A proline on a helix, with a tyrosine beside it, marked the site on the bacterial arsenate reductase ArsC where a 91-residue minibinder laid its sheet. All structures and outcomes here were computed, and remain plausible predictions without experimental confirmation.

Target sequence: MVMKKKILFLCTGNSCRSQMAEGWCRHLYPDDFEAFSAGTKKHGMNPYAIKVMKEEGVDISSHTSKTIDQLPAIDFDYVVTVCENAKENCPYLSGGLNFHKGFDDPPELTREMADEEDILTVYRRVRDEIKNFISGLKDLE

Starting design: ESLEEQAIEYMKELAIKEGKKHLGIDVKDEEIELEIFEPDYGFYARLSYKDENHKIIGHMLLPVGSNIVYVVIALEEEGEMLPVFAEKKLN

Computed backbone of the complex, before any changes:
Amino acid sequence: MVMKKKILFLCTGNSCRSQMAEGWCRHLYPDDFEAFSAGTKKHGMNPYAIKVMKEEGVDISSHTSKTIDQLPAIDFDYVVTVCENAKENCPYLSGGLNFHKGFDDPPELTREMADEEDILTVYRRVRDEIKNFISGLKDLE
Amino acid sequence: ESLEEQAIEYMKELAIKEGKKHLGIDVKDEEIELEIFEPDYGFYARLSYKDENHKIIGHMLLPVGSNIVYVVIALEEEGEMLPVFAEKKLN
């Protein structure tokens, strides 16, 4: 019996990108990975992120936004930072294999948008880019 | 009367309405727990309600500069969370 690898997705707010990544990883690879996420701040769960993930049959509505210190005391095999270093002061956690794959910040890109469909289009794009990235994680096995 | 107060009230009203509709329970306002955060992109509140047999989680976002609040109410039904999505234009 092969034990699951523990993978942590980090972002600043843990409300959108890292939550989507956790959701996708649990959905696509429930037998290969045990997925977690956290941030440096608690920004709550973004309702748009919940909505667009549900459109793909992935329910993250029971997830909570959490800081790194609220994680269980375990060793992670992989740590993936999903925010943009140049713009966001992305968190870092020593230990485990660390990877970086930055994604656009949907709340920032939609800050001045008024139309819900335009907003959702941005969230869907980032949702799908994260899905494509997560789909490639099987190569780490 | 602020937009923030209206947004919180809307989320609570929706949680009570959906709790009655889907779970058959009468959620009292004093049994609701709220957590409020102010991310850079808006005003967020989390709602929690739990009794021996039921659980309700709410997520509310009022974006910066907007009068449209977005709410997700997730209700536990038969061991699974079932999200209900809503929005409202505030005055």

That proline and tyrosine were target P47 and Y48. Below, target residues are always marked as such, and all others belong to the binder. Each mutant was made from, and compared with, the working design, meaning the best design up to that point.

## Mutant 1: R46E

R46, on strand 2, only grazed target H63 and T64. Against the target, the R46E variant was predicted to perform better than the starting design, and it became the working design. E46 was just as loosely engaged. Elsewhere, D40 gained a salt bridge with target R111 while nearing the like charge of target E108, and Y44 traded a hydrogen bond to the backbone of target M45 for packing on target H43. The benefit may therefore have been indirect.

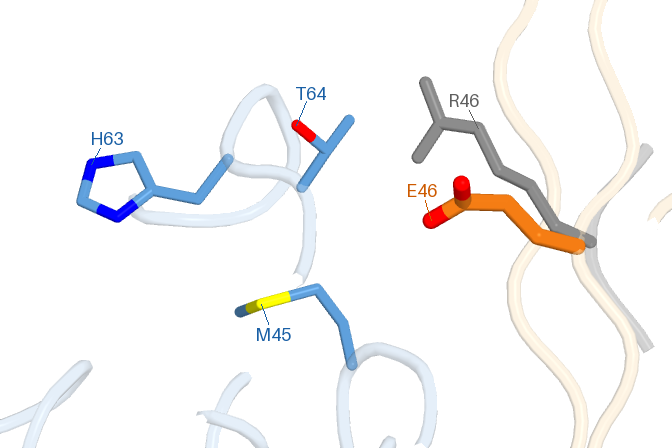
R46E beside target M45, H63 and T64, with the old side chain in gray, the new one in orange and target residues in blue. Dashes in these pictures mark polar contacts in a single prediction; the text follows the consensus of the predictions, so the two can differ.

## Mutant 2: Y70H+M81I

Y70, on strand 4, packed against and hydrogen-bonded to target Y48, while M81, on strand 5, rested on target S62. Following Y70H+M81I, the binder was expected to bind more tightly, and both edits were carried forward. The new residues kept those contacts, H70 also reached target P47, and E46 settled against target T64. The smaller ring may have fitted better beside the helix, but neither edit was tested alone.

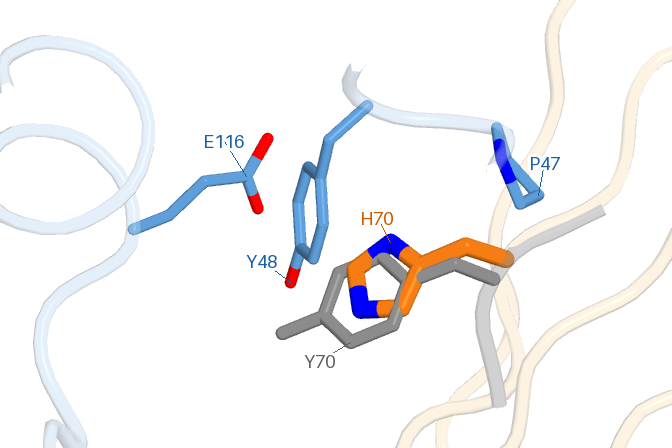
Y70H with target P47, Y48 and E116.

## Mutant 3: P83L

P83, on strand 5, lay against target K54 and D59. Where P83L was made, predicted affinity fell steeply, and the edit was dropped. The mutant could not be placed reliably on the target, so its contacts were unknown. Proline is compact and restricts the backbone, and either property may have mattered here.

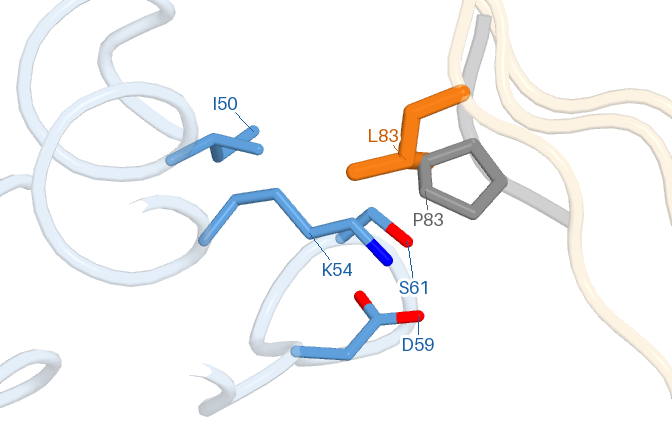
P83L with target I50, K54, D59 and S61.

## Mutant 4: Y44K+H59F

Y44, on strand 2, covered the target loop from H43 to N46 and hydrogen-bonded to target N46. H59, on strand 3, touched target M45 and I50 and hydrogen-bonded to the backbone of target S61 and H63. As for Y44K+H59F, the binder ended up with far worse predicted binding, and the pair was set aside. No dependable pose emerged. A new charge against the loop or a larger, nonpolar ring at 59 could each have been responsible.

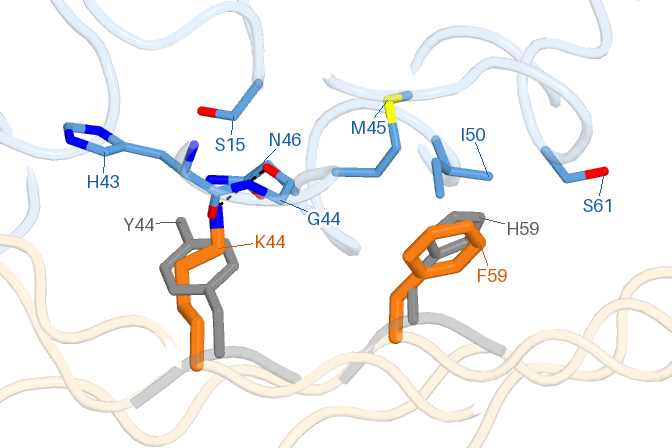
Y44K+H59F with target H43, G44, M45, N46, I50 and S61.

## Mutant 5: Y44L+V72N

Y44 lay along the target's H43 to N46 loop, and V72, on strand 4, sat against target P47 and I50. The computed verdict on Y44L+V72N was greatly reduced binding, so neither edit was kept. L44 merely brushed the loop, and N72 retained only target I50. H70 also lost target P47, and P83 lost target D59. A polar amide probably suited the hydrophobic helix surface poorly, although leucine's share could not be separated.

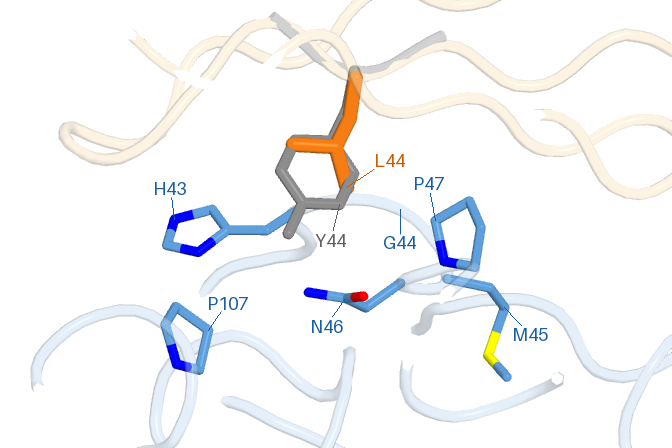
Y44L with target H43, G44, M45, N46, P47 and P107.

## Mutant 6: Y44S

This edit removed the ring that lay on the target's H43 to N46 loop, along with its hydrogen bond to target N46. Against the target, the Y44S variant was modelled as performing better than the working design, and replaced it. S44 hydrogen-bonded to the backbone of target H43, and I57 gained packing on target T64. A small polar side chain may have let the loop sit more comfortably on the sheet while still offering it a hydrogen bond.

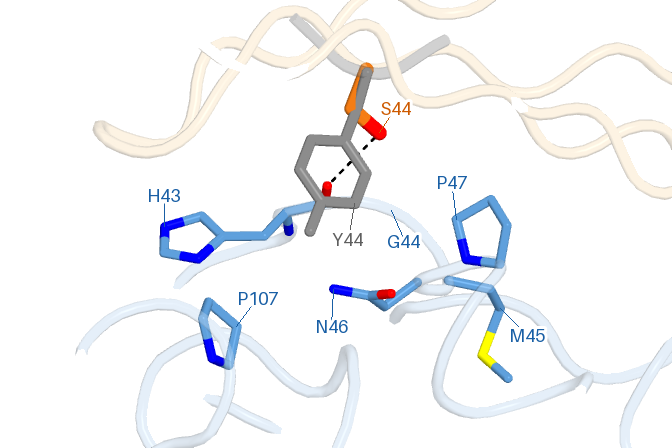
Y44S with target H43, G44, M45, N46, P47 and P107.

## Mutant 7: Y41K+E87R

Y41, in a loop, hydrogen-bonded to target S15 and leaned on target P107. E87, on strand 5, sat near the like charge of target E116. Following Y41K+E87R, the binder was expected to bind far less tightly, and both edits were discarded. Its position was too uncertain for contacts to be read. Since arginine should suit a nearby glutamate, losing the tyrosine seemed the likelier cause, but this was not isolated.

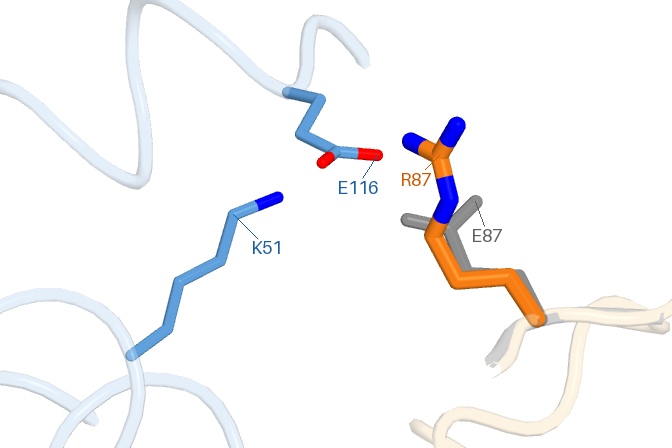
E87R, laid onto the earlier design's pose, with target K51 and E116.

## Mutant 8: D29P+I81V

D29, in a loop, had no consistent contact with the target, and I81 rested on target S62. Where D29P+I81V was made, predicted affinity was preserved, and the working design stayed as it was. P29 remained unengaged, while V81 still reached target S62, suggesting that a shorter branched side chain sufficed.

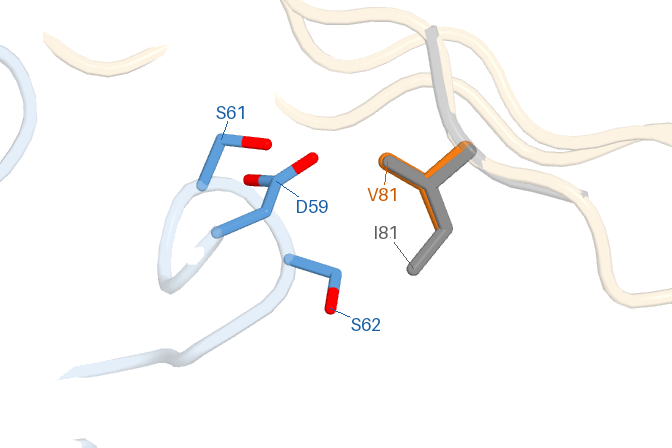
I81V with target D59, S61 and S62.

## Mutant 9: H70E+E87K

H70 lay on target P47 and Y48, hydrogen-bonding to the latter, and E87 was near target E116. As for H70E+E87K, the modelled binder ended up binding about as well as before, and the pair was not adopted. K87 formed a salt bridge with target E116. E70 kept the packing but lost the hydrogen bond and brought its own negative charge near that glutamate, so the effects may have cancelled.

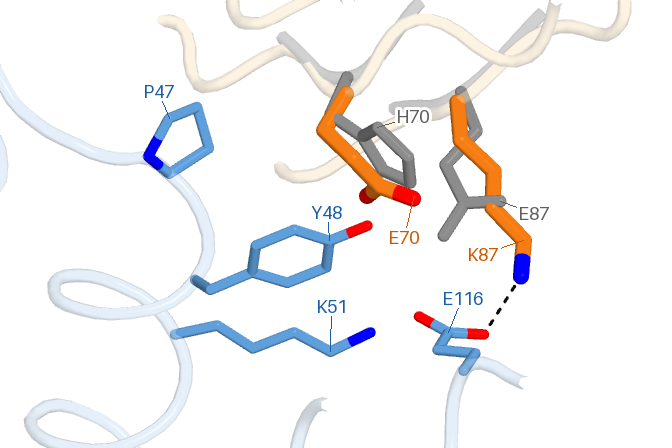
H70E+E87K with target P47, Y48, K51 and E116.

## Mutant 10: H59S

H59 packed against target M45 and I50 and hydrogen-bonded to the backbone of target S61 and H63. The predicted verdict on H59S was essentially unchanged binding, and histidine stayed. S59 kept only the contact with target M45, while A74 picked up target S62. The histidine's hydrogen bonds were apparently dispensable when the replacement was small and polar, perhaps because nearby packing compensated.

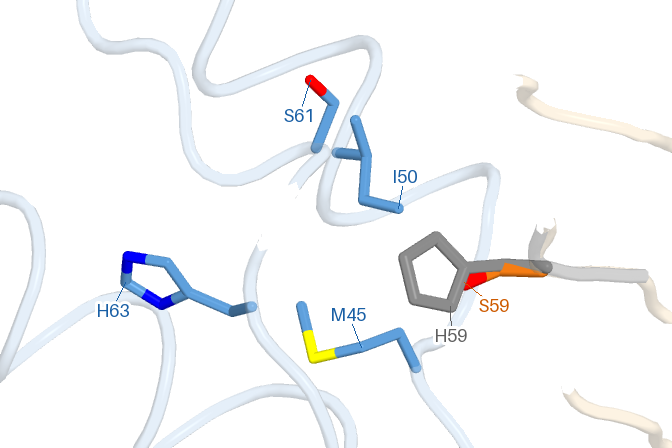
H59S with target M45, I50, S61 and H63.

## Mutant 11: H59L

Leucine replaced the same histidine, which met both the side chains of target M45 and I50 and the backbone of target S61 and H63. Against the target, the H59L variant was predicted to perform far worse than the working design, and was rejected. It yielded no trustworthy pose. Given that serine was tolerated, lost hydrogen bonds alone were an unlikely explanation. A branched, nonpolar group may instead have crowded the target backbone or buried its polar atoms without partners.

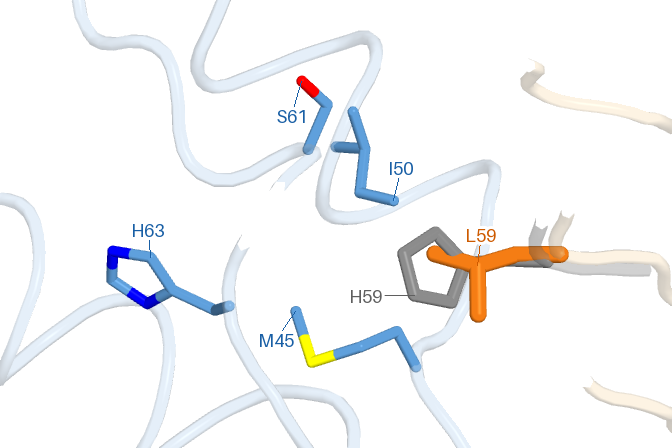
H59L with target M45, I50, S61 and H63.

## Mutant 12: H59Y+P83L

H59 linked target M45 and I50 with the target's S61 to H63 loop, and P83 touched target K54 and D59. Following H59Y+P83L, the binder was expected to bind much less tightly, and neither edit was retained. Y59 kept the histidine's contacts and added packing on target S61, while L83 exchanged target D59 for target S61. However, E46 and I57 came away from target T64, and I57 from target S62 too. Extra bulk may have displaced that loop. Because P83L had already been damaging alone, the tyrosine's effect remained unclear.

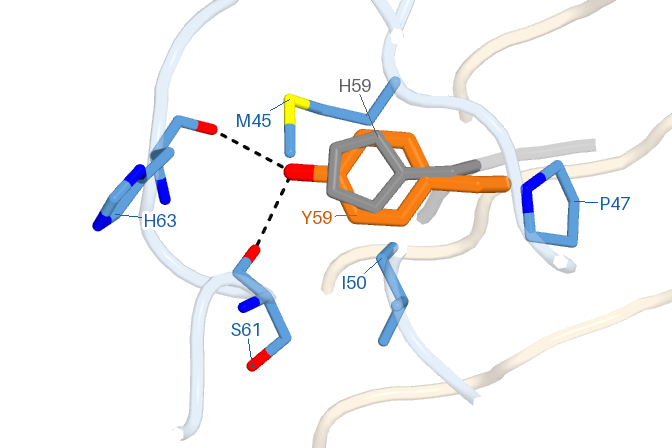
H59Y with target M45, P47, I50, S61 and H63.

## Mutant 13: H70R

H70 sat on target P47 and Y48, with a hydrogen bond to the tyrosine. Where H70R was made, computed affinity held steady, and the edit was not taken up. R70 kept these contacts and added a salt bridge with target E116, but L61 lost target Y48. That loss may have offset the bridge, or the bridge may have been worth little.

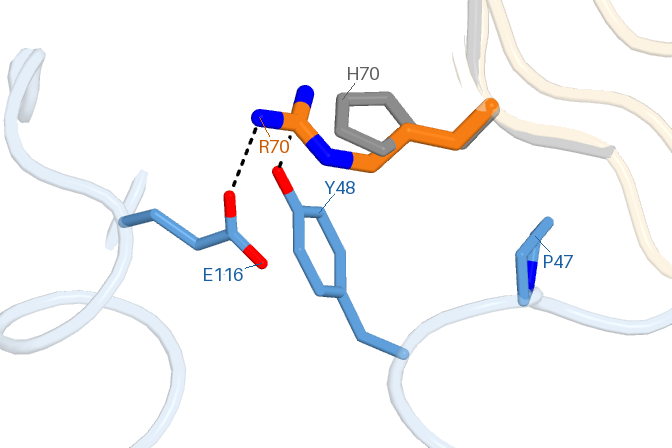
H70R with target P47, Y48 and E116.

## Mutant 14: M60L+E80K

M60, on strand 3, scarcely reached target P47, and E80, on strand 5, made no lasting target contact. As for M60L+E80K, the binder ended up with much the same predicted binding, leaving the working design unchanged. L60 and K80 were no more involved than their predecessors, which probably explained why even a charge reversal mattered little.

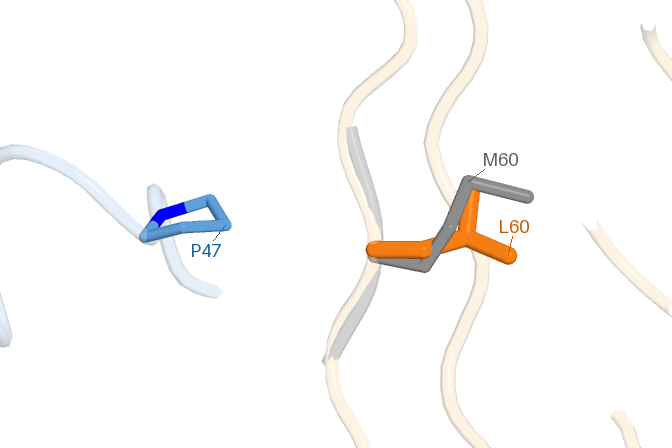
M60L with target P47.

## Mutant 15: E80V+I81V

E80 had no regular partner on the target, whereas its neighbour I81 touched target S62. The computed verdict on E80V+I81V was about equal binding, and the edits were left out. V80 gained no contact and V81 held on to target S62, again suggesting some freedom at both positions.

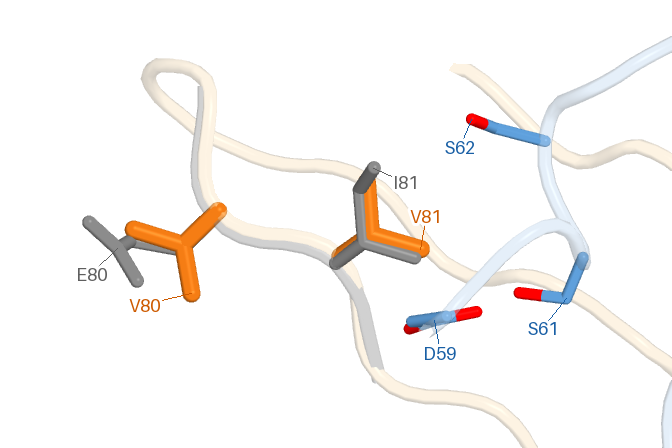
E80V+I81V with target D59, S61 and S62.

## Mutant 16: I57V

I57, on strand 3, pressed against target S62 and T64. Against the target, the I57V variant was predicted to perform on par with the working design, which kept isoleucine. V57 only skimmed the target loop from S61 to T64, and L61 lost target Y48. These contacts seemed to contribute little.

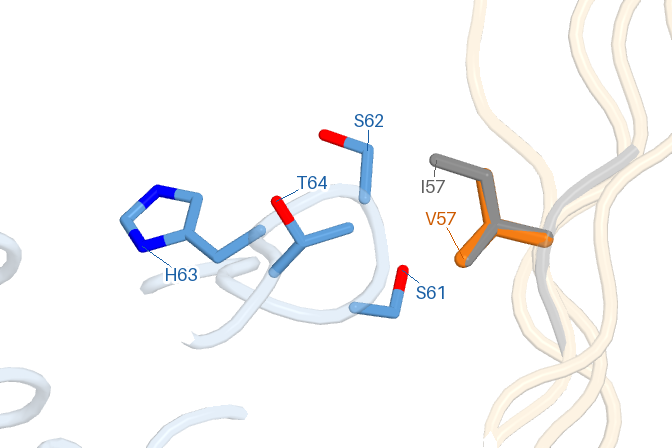
I57V with target S61, S62, H63 and T64.

## Mutant 17: H70D+A74S

H70 contacted target P47 and Y48, and A74, on strand 4, touched target S61. Following H70D+A74S, the binder was expected to bind about as tightly as the working design, and did not replace it. D70 preserved the packing and the hydrogen bond to target Y48, but lay near the like charge of target E116. S74 added a hydrogen bond to target S61. The changes may have balanced, or both may have been minor.

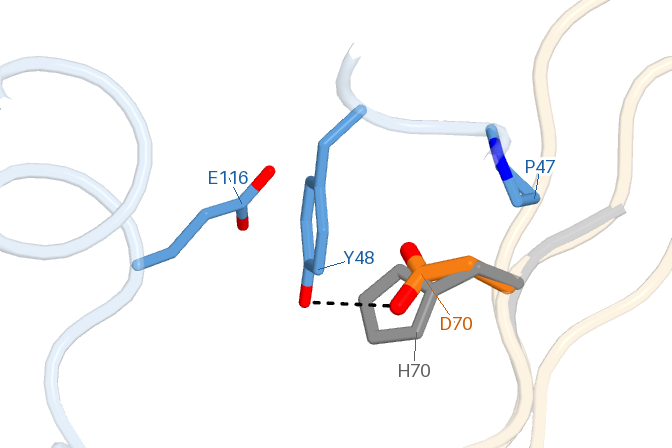
H70D with target P47, Y48 and E116.

## Mutant 18: I32L

I32 lay in a loop without sustained target contact. Where I32L was made, modelled affinity was preserved, and the edit was not carried forward. L32 did not engage the target either, as might be expected of a conservative swap outside the interface.

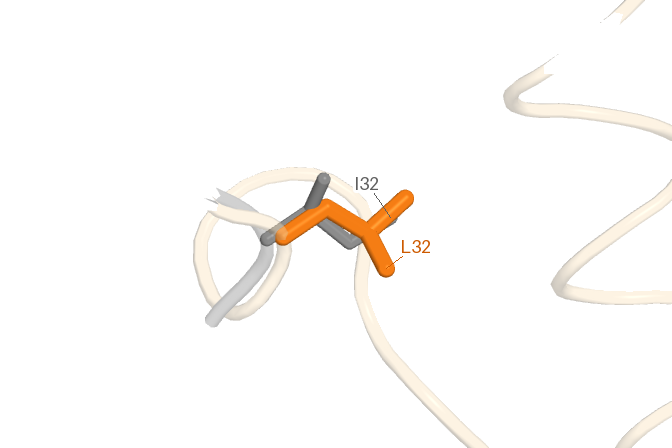
I32L, with no target residue near enough to draw.

## Mutant 19: H70Q

Glutamine replaced the histidine that covered target P47 and Y48 and hydrogen-bonded to the latter. As for H70Q, the binder ended up with predicted binding about as good as before, and histidine remained. Q70 packed against both residues without the hydrogen bond, implying that the bond was not essential.

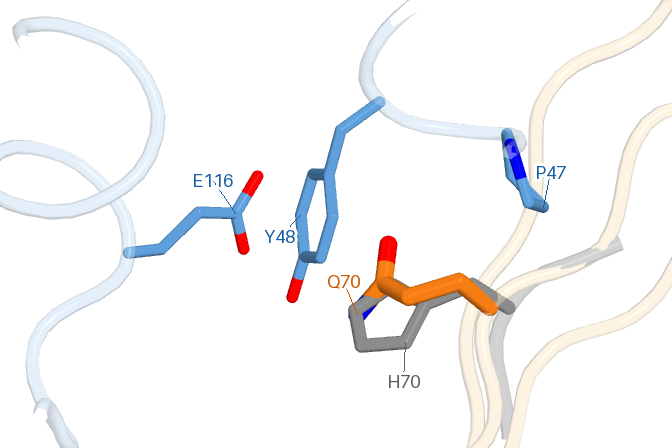
H70Q with target P47, Y48 and E116.

## The design and its site

The best design overall was mutant 6, carrying R46E+Y44S+Y70H+M81I, and it was predicted to bind far better than the start.

Final design: ESLEEQAIEYMKELAIKEGKKHLGIDVKDEEIELEIFEPDYGFSAELSYKDENHKIIGHMLLPVGSNIVHVVIALEEEGEILPVFAEKKLN

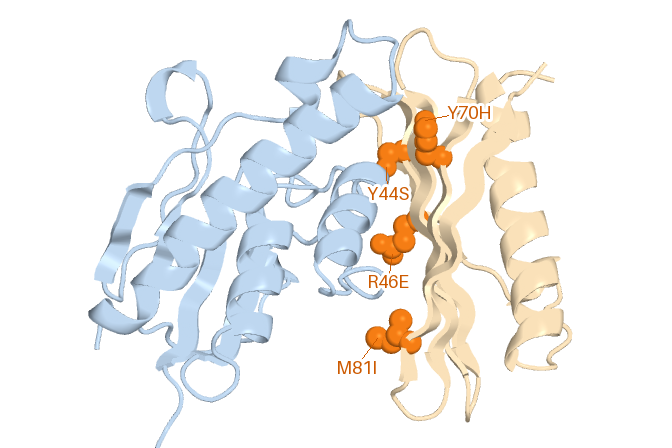
The whole final complex, with the target pale blue, the binder pale orange and side chains that differ from the start as orange spheres.

The predictions favored a largely nonpolar surface against the target helix. L61, H70 and V72 surrounded target P47, while F85 and P83 continued along target I50, K51 and K54. Proline was preferred to leucine at 83, and a hydrophobic residue looked safest at 72, though that evidence came from a paired edit. L61 and F85 were never varied.

Against the target loops, the predictions favored a small hydrogen-bonding residue at 44, glutamate over arginine at 46, and histidine or serine at 59. Isoleucine or valine served at 57 and 81. Y41, on target S15 and P107, seemed worth keeping, while E35, F37 and P39, around target K42 and H43, went untested.

Position 70 accepted various polar or charged side chains, all of which packed against target P47 and Y48, and mutants with a salt bridge to target E116 showed no net predicted gain. The clearest things to avoid were leucine at 59 or 83. Larger rings at 59, asparagine at 72, lysine at 41, arginine at 87, and lysine or leucine at 44 also called for caution, although each appeared only in a pair of edits with poor predicted binding.